Editing a minibinder against a Streptomyces BON domain-containing protein

The covered surface of the target, a BON domain-containing protein from an unclassified Streptomyces, comprised an alanine-rich helix, the loop after it, and a strand leading into another loop. The 94-residue binder faced it mainly with helices 2 and 3 and their connecting loop.

Target sequence: MTLYVTVATSVRSAMRNAPAHAARIASLLPGEWTARVASSEGDITLAVRGETVRPEEAREVVTAALEDPALEGWSVRDVRRLTD

Starting binder: MTLEELRKEFEELKRKIGKSKKARRVLNVINVFLDIQENPSYSVEAAKQVYEYVKKFVKKFGKSNKEFKKEVKKALKIIKKAFKAFLKEHGELN

The two are predicted to dock like this:
Amino acid sequence: MTLYVTVATSVRSAMRNAPAHAARIASLLPGEWTARVASSEGDITLAVRGETVRPEEAREVVTAALEDPALEGWSVRDVRRLTD
Amino acid sequence: MTLEELRKEFEELKRKIGKSKKARRVLNVINVFLDIQENPSYSVEAAKQVYEYVKKFVKKFGKSNKEFKKEVKKALKIIKKAFKAFLKEHGELN
């Protein structure tokens, strides 16, 4: 199952560094998940894949990862299931 | 080397050590790194920031997981070559 997790920030300096922040978020996700970057030009959208990953779990895990001080200002905006 | 060839080398590395729970997270970080380097629309500054972060992350993984010493060395070579390939595409490297 693939989920699209979108995180956003209002902090301009964080927006400019979105690609590096996307890599940091990926470093904080469970190893059982496969993560790819769908976009990181302002907001960050991660394509997250796992056998048992659920939208509620993905939101909770990414929200917890965003507690990292280096990721201050980012919050989960949306979690969508890929219909394919 | 091209980014396509480097991605293939990474997939071989992932096949070799991807069953290890310890290695899965660092492999995800390298996946994201390659996604960024393979997209020519990113600026050199953004690609460099990702490169520096991911290089540091992979080195730290190697220090904490010495059983993966050879694989970490290979991963660092892949990362460096991928960033050089990105720089060549942007006219920043001869």
């Amino acid at each position: 199952m693939t989920l699209y997790v979108t995180v956003a920030t209002s902090v301009r300096s964080a927006m400019r560094n979105a690609p590096a922040h996307a890599a940091r978020i990926a470093s904080l996700l469970p190893g059982e998940w496969t993560a790819r970057v769908a976009s990181s030009e302002g907001d960050i959208t991660l394509a997250v894949r796992g056998e048992t990953v659920r939208p509620e779990e993905a939101r909770e895990v990414v929200t917890a990862a965003l507690e990292d001080p280096a990721l201050e200002g980012w919050s989960v905006r949306d979690v969508r299931r890929l219909t394919d | 080397m091209t980014l396509e060839e480097l991605r293939k080398e990474f997939e071989e590395l992932k096949r070799k050590i991807g069953k290890s729970k310890k290695a899965r997270r660092v492999l995800n970080v390298i996946n994201v790194f390659l996604d960024i380097q393979e997209n020519p629309s990113y600026s050199v500054e953004a690609a460099k920031q990702v490169y520096e972060y991911v290089k540091k992350f992979v080195k730290k993984f190697g220090k904490s997981n010495k059983e993966f010493k050879k694989e970490v060395k290979k991963a660092l070579k892949i990362i460096k070559k991928a960033f050089k390939a990105f720089l060549k595409e942007h006219g920043e490297l001869n």

All structures were models, so every effect on binding here is a prediction, not a measurement. Each step edited the incumbent, the best design so far, and was compared with it. Residues belong to the binder unless marked as the target's.

Step 1. I36Y/V50F enlarged two hydrophobic residues: I36 had rested on target P19, and V50 on target P19 and A20. The variant was predicted to bind worse and was dropped. Y36 added contacts with target V37 and S40, hydrogen-bonding to the latter, and F50 reached target A23. However, S41 lost its hydrogen bond to target E41, and Y42 its bond to the target S40 backbone. The two rings may have crowded the neighboring loop.

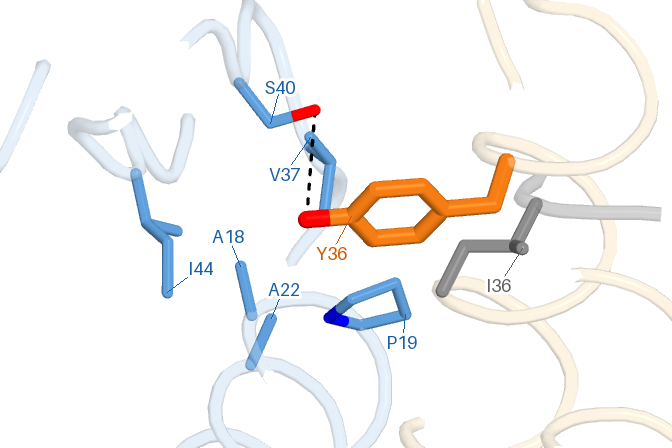
I36Y beside target P19, V37 and S40, with the old side chain gray, the new one orange and target residues blue. Dashes in these pictures mark polar contacts in a single prediction; the discussion ignores those that don't recur across predictions.

Step 2. R25E/S41D/V54E introduced three acids. R25 had hydrogen-bonded to the backbone of target S27 and L29, S41 had bonded to target E41, and V54 had grazed target A23. This design scored far below the incumbent, with no reliable placement on the target. Glutamate cannot donate hydrogen bonds as arginine does, and D41 could have repelled target E41, but neither effect was isolated.

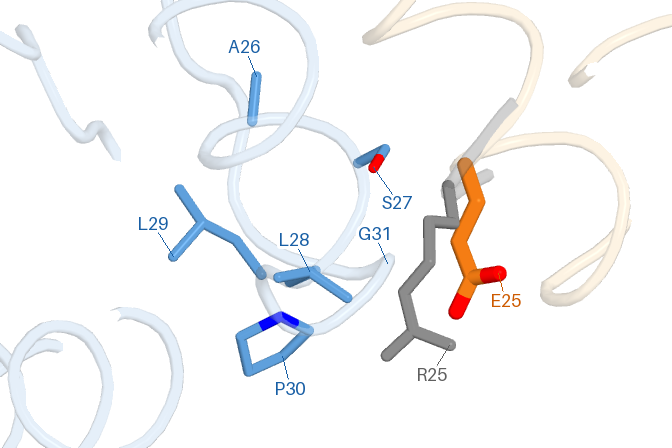
R25E beside target S27, L29 and P30.

Step 3. R24I/N31Q/V54Y changed R24, which lay against target G31; N31, against target R36; and V54, at the edge of target A23. The result was a much poorer predicted binder, and its binding mode was unresolved. Losing arginine's reach or forcing a ring into position 54 could each have contributed.

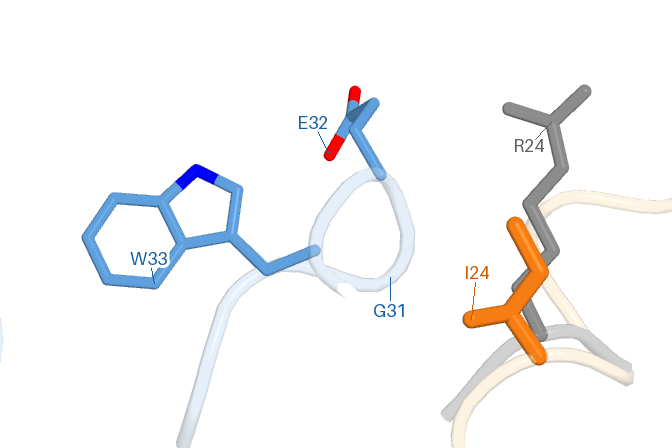
R24I, overlaid on the incumbent's pose, near target G31, E32 and W33.

Step 4. R7Q/R24K/R25Y replaced three arginines. R7 had sat near the like-charged target R36, while R24 and R25 met the target's S27–G31 stretch. The variant underperformed badly in silico and found no dependable pose. Tyrosine probably could not reproduce the backbone hydrogen bonds of R25, although the other edits clouded that reading.

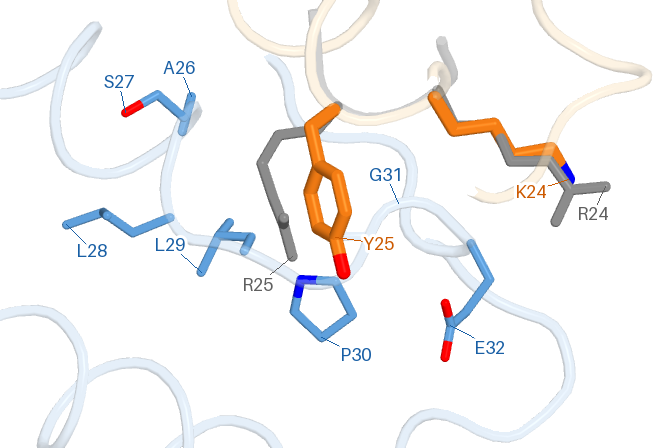
R25Y and R24K along target S27, L29, P30 and G31.

Step 5. N28Q/V29W altered the middle of helix 2, where N28 had hydrogen-bonded to the backbone of target W33 and A35, and V29 had packed against target A26 and S27. Predicted binding was far worse, and the docking was uncertain. The longer amide may have overshot its backbone partners, or tryptophan may have been too large to lie against the target helix.

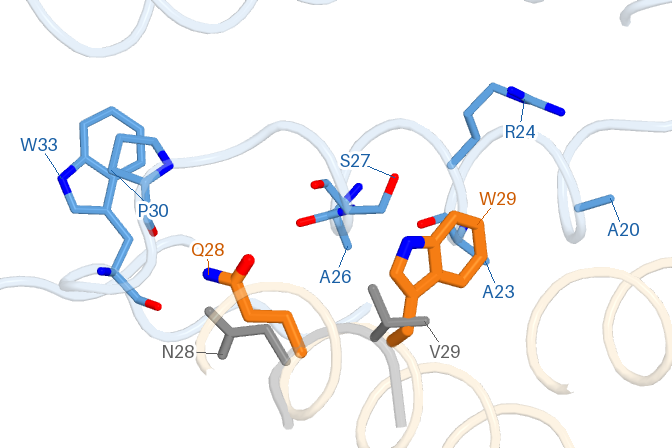
V29W and N28Q, overlaid on the incumbent's pose, near target A26, S27 and W33.

Step 6. V29A/N31K/Y42T touched three patches. V29 had met target A26 and S27, N31 had met target R36, and Y42 had covered target P19 and E41 while hydrogen-bonding to target S40. The design scored well below the incumbent and yielded no trustworthy complex. Plausibly, the smaller residues gave up packing while lysine brought an unwelcome positive charge toward target R36.

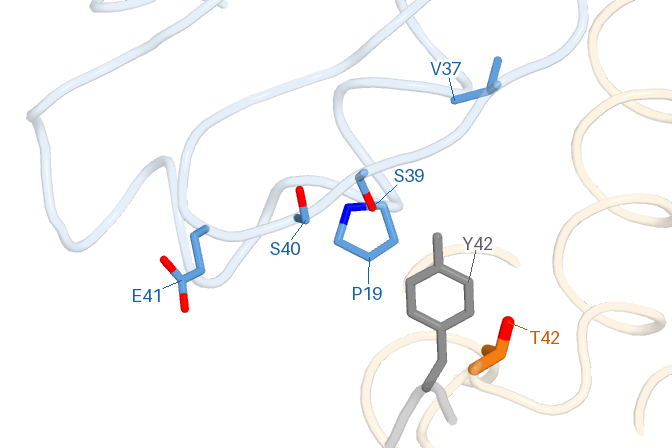
Y42T near target P19, S40 and E41.

Step 7. V50A/Y53F trimmed helix 3. V50 had contacted target P19 and A20; Y53 had lain over target A23 and R24 and hydrogen-bonded to target S27. The pair was predicted to bind better and became the incumbent. A50 kept target A20, and F53 packed on all three of tyrosine's partners without the hydroxyl. N28 gained a bond to the target G31 backbone, and Q49 settled against target N17. The trimming perhaps let the helices seat more closely, though neither edit was tested alone.

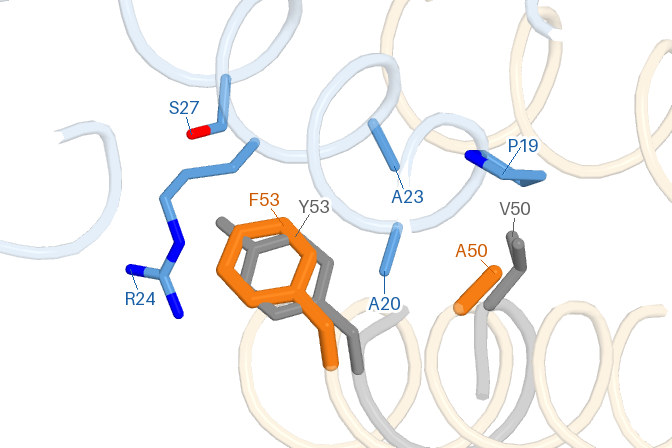
Y53F and V50A facing target P19, A20, A23, R24 and S27.

Step 8. R7E/N28H reversed the charge near target R36 and replaced the asparagine that bonded to the backbone of target G31 and W33. The outcome was a far poorer predicted binder. E7 made no lasting contact. H28 bonded to the backbone of target A26 and W33 and pressed broadly into the loop, but R25 lost its bond to target S27, V29 left target A26, and Q49 left target N17. The ring seemed to win contacts at its neighbors' expense.

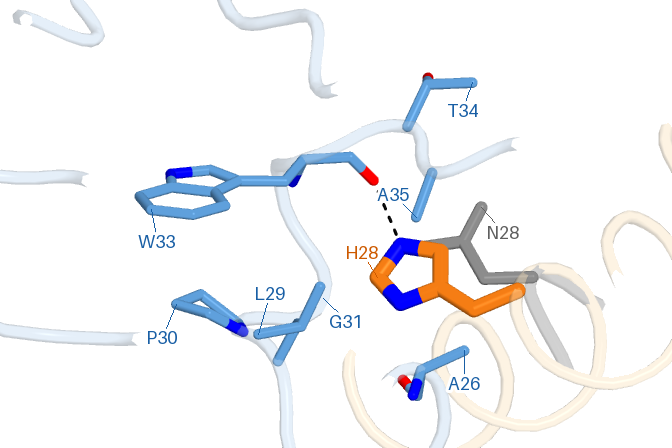
N28H among target A26, L29, G31, W33 and T34.

Step 9. Y42F/A46I changed two residues that packed against target P19; Y42 had also hydrogen-bonded to target S40 and touched target E41. The variant scored far below the incumbent, without a credible pose. Either the missing hydroxyl or a branched side chain wedged against the proline could have been responsible.

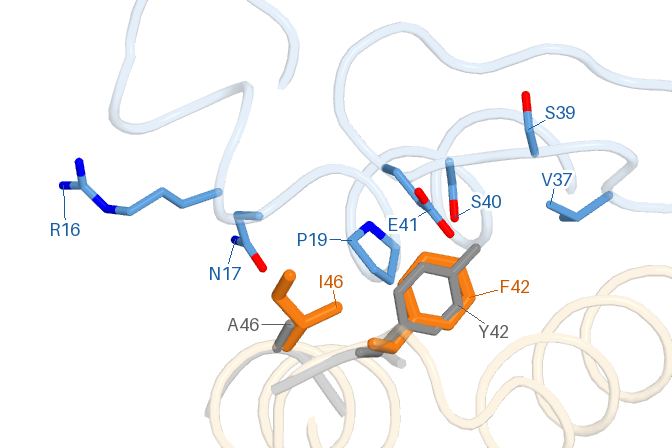
Y42F and A46I, overlaid on the incumbent's pose, around target P19, S40 and E41.

Step 10. Q49E/K77R edited Q49, which had packed against and hydrogen-bonded to target N17, and K77, which had no stable contact from helix 4. Predicted binding was essentially unchanged, and the incumbent stayed. E49 kept the packing without the bond, and R77 remained off the interface. That hydrogen bond apparently mattered little.

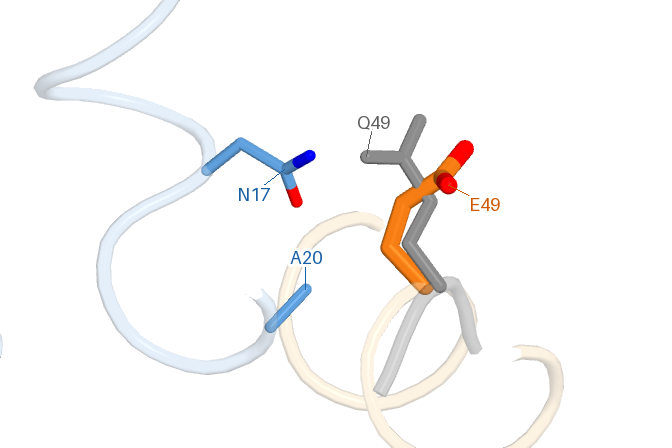
Q49E near target N17 and A20.

Step 11. N31H/D35A/A50K included the removal of D35, which had formed a salt bridge with target R36 and a hydrogen bond to the target V37 backbone. N31 had only brushed target A35 and R36, and A50 had sat on target A20. In silico, the design underperformed by a wide margin and could not be placed with confidence. Losing the charge pair and putting lysine against a nonpolar patch were both likely costs.

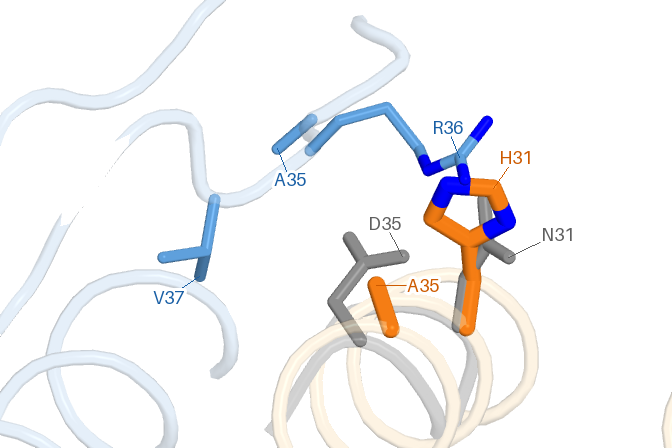
N31H and D35A, overlaid on the incumbent's pose, beside target A35, R36 and V37.

Step 12. K21P/N31Q/Q37L changed three helix 2 residues, of which only N31 had lightly touched the target, at A35 and R36. This variant outperformed the incumbent in silico and replaced it. Q31 packed against target R36 and A50 picked up target P19, while P21 and L37 made no stable contact. These small shifts did not clearly explain the gain, but N31Q alone now seemed an unlikely cause of the loss in step 3.

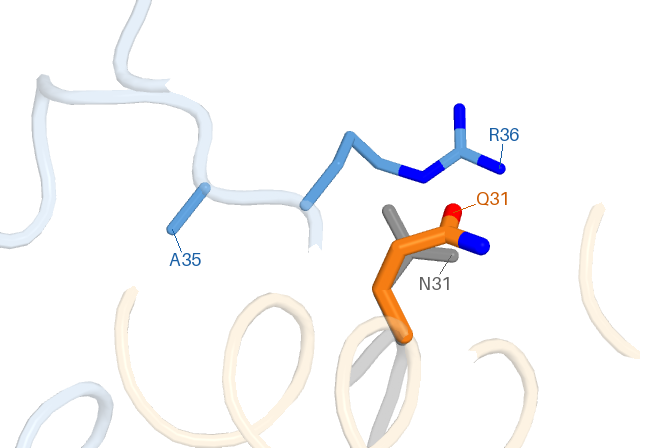
N31Q beside target A35 and R36.

Step 13. V32A/D35L/L93I altered V32, nestled among target A22, A26, A35 and V37; D35, the partner of target R36 and V37; and L93, off the interface. The design was predicted to bind worse. A32 kept only target V37. L35 still leaned on target R36 but had neither the salt bridge nor the backbone bond, and Q31 slipped off that arginine. Nonpolar contact was probably a poor substitute for the aspartate, though the edits were not separated.

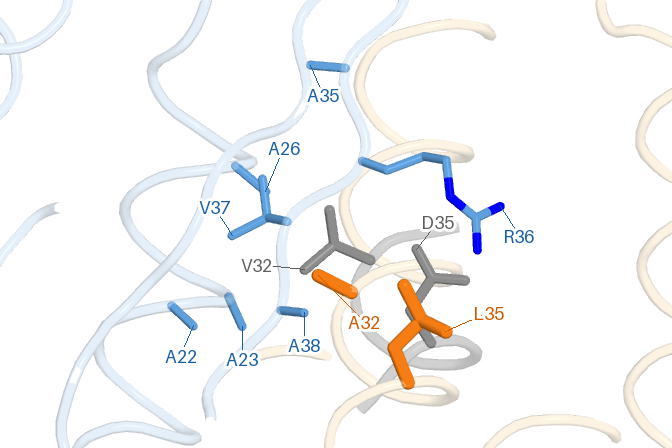
V32A and D35L facing target A22, A26, R36 and V37.

Step 14. R25S/I36L/A50M replaced R25, bonded to the backbone of target S27 and L29, together with I36 and A50, both on target P19. It scored far below the incumbent, and no convincing pose emerged. Serine was presumably too short to reach the backbone, although reshaping the packing around the proline may also have hurt.

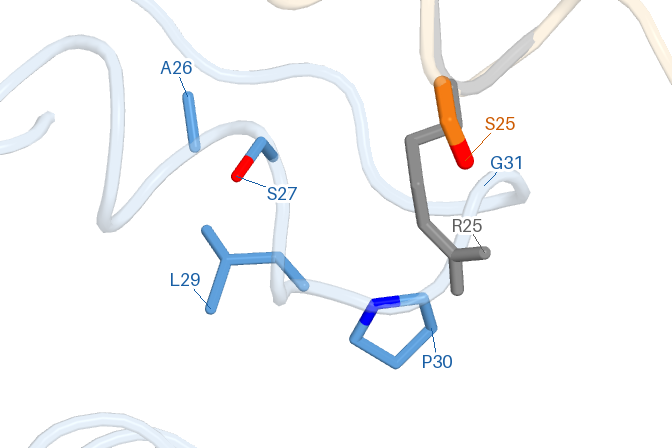
R25S, overlaid on the incumbent's pose, near target S27, L29 and P30.

Step 15. F53L/F57K removed two rings from helix 3. F53 had covered target A23, R24 and S27, and F57 had touched target S27. The variant was a poorer predicted binder. L53 no longer reached target S27, and K57 kept that contact but brought its charge near target R24. Bonds from R25 to target S27 and from N28 to target G31 also disappeared. Thinner packing and charge repulsion offered a likely explanation.

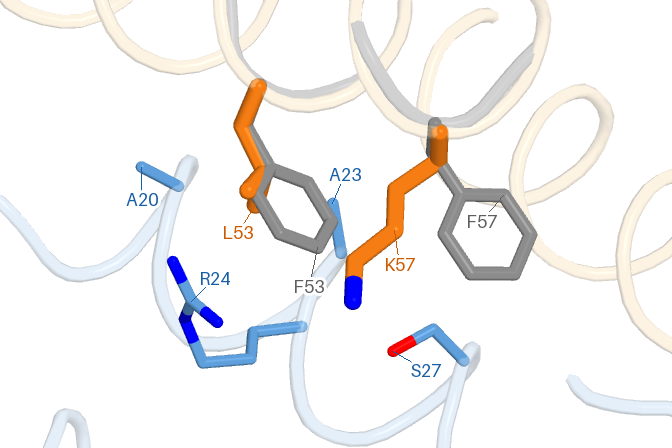
F53L and F57K against target A23, R24 and S27.

Step 16. Q31N/A50L restored the shorter amide beside target R36 and enlarged the residue on target P19 and A20. The design scored about level with the incumbent and was not kept. Both new residues retained the same partners, with minor gains and losses nearby. Unless the effects canceled, glutamine was not essential at position 31, and position 50 had room for leucine.

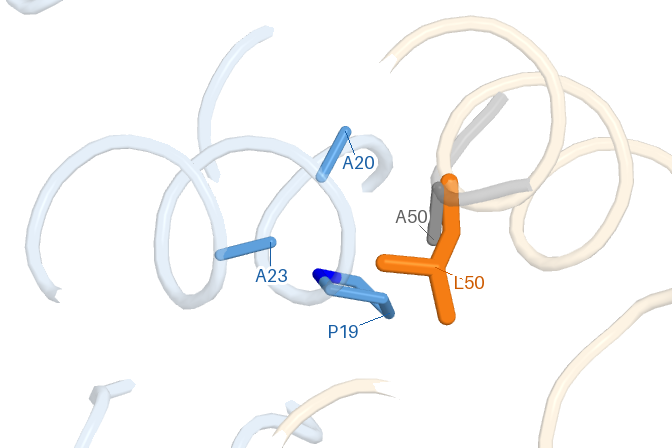
A50L near target P19, A20 and A23.

Step 17. R7N/V32A/Y42F changed R7, near the like-charged target R36; V32, against target A22, A26, A35 and V37; and Y42, on target P19 and bonded to the target S40 backbone. The combination was predicted to bind better and became the incumbent. N7 had no steady contact, A32 just skimmed target A26 and V37, and F42 kept target P19 without the hydrogen bond. I36 gained target V37. Relief of repulsion may have helped, but no edit was isolated. Since V32A and Y42F were tolerated here, suspicion shifted to D35L in step 13 and A46I in step 9.

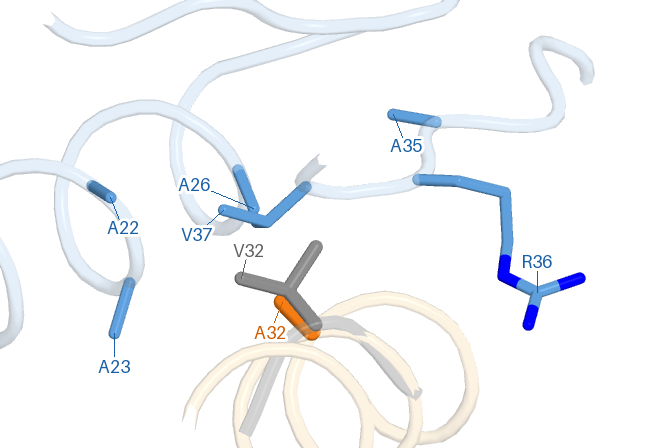
V32A among target A22, A26, A35 and V37.

Step 18. L3F/L93I swapped two leucines, in helix 1 and the C-terminal tail, that had no stable target contact. Predicted binding hardly moved, and the incumbent stood. Neither replacement engaged the target, which probably explained the lack of effect.

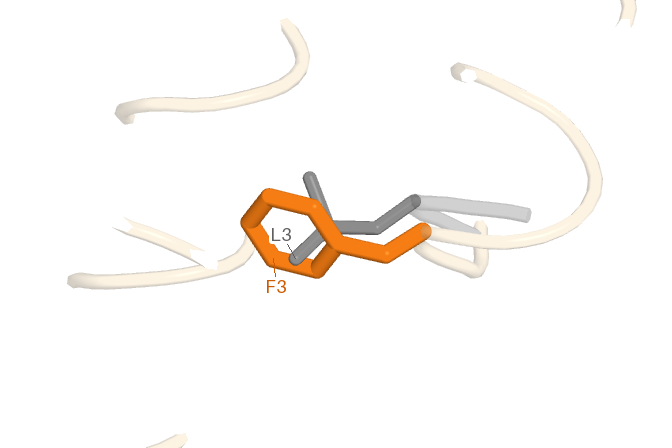
L3F, with no target residue close enough to be drawn.

The best design came from step 17 and carried R7N/K21P/N31Q/V32A/Q37L/Y42F/V50A/Y53F. It was predicted to bind far better than the start, with a confidently modeled interface.

Final binder: MTLEELNKEFEELKRKIGKSPKARRVLNVIQAFLDILENPSFSVEAAKQAYEFVKKFVKKFGKSNKEFKKEVKKALKIIKKAFKAFLKEHGELN

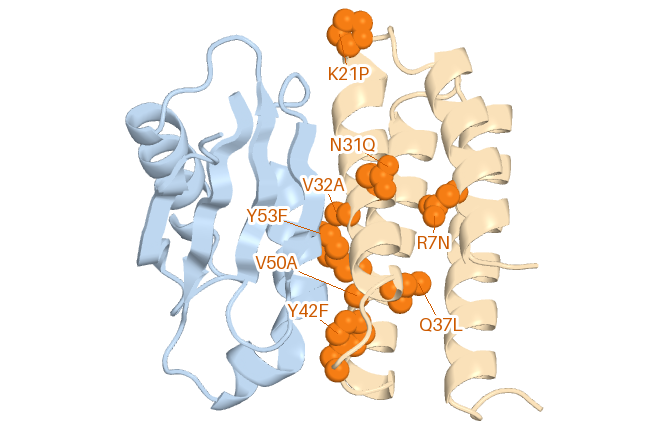
The final complex, with the target pale blue, the binder pale orange and side chains that differ from the start as orange spheres.

For this target, the predictions favored polar anchors on helix 2: arginine at 25 for the backbone of target S27 and L29, a compact asparagine at 28 for the backbone of target G31 and W33, and aspartate at 35 for target R36 and V37. Every variant replacing one of these fared worse, though always alongside other edits. R24 on target G31, V29 on target S27 and S41 on target E41 also persisted, and either amide served at 31.

Around target P19 and A20, the models favored nonpolar packing from I36, F42, a small residue at 46, and alanine or leucine at 50. Phenylalanines at 53 and 57 suited the target's A23–S27 stretch, while the hydroxyls at 42 and 53 and the valine at 32 appeared dispensable. The predictions argued against positive charge near target R24 or R36, acid facing target E41, and extra bulk at 28, 29, 46 or 54, although these cautions also rested on combined edits.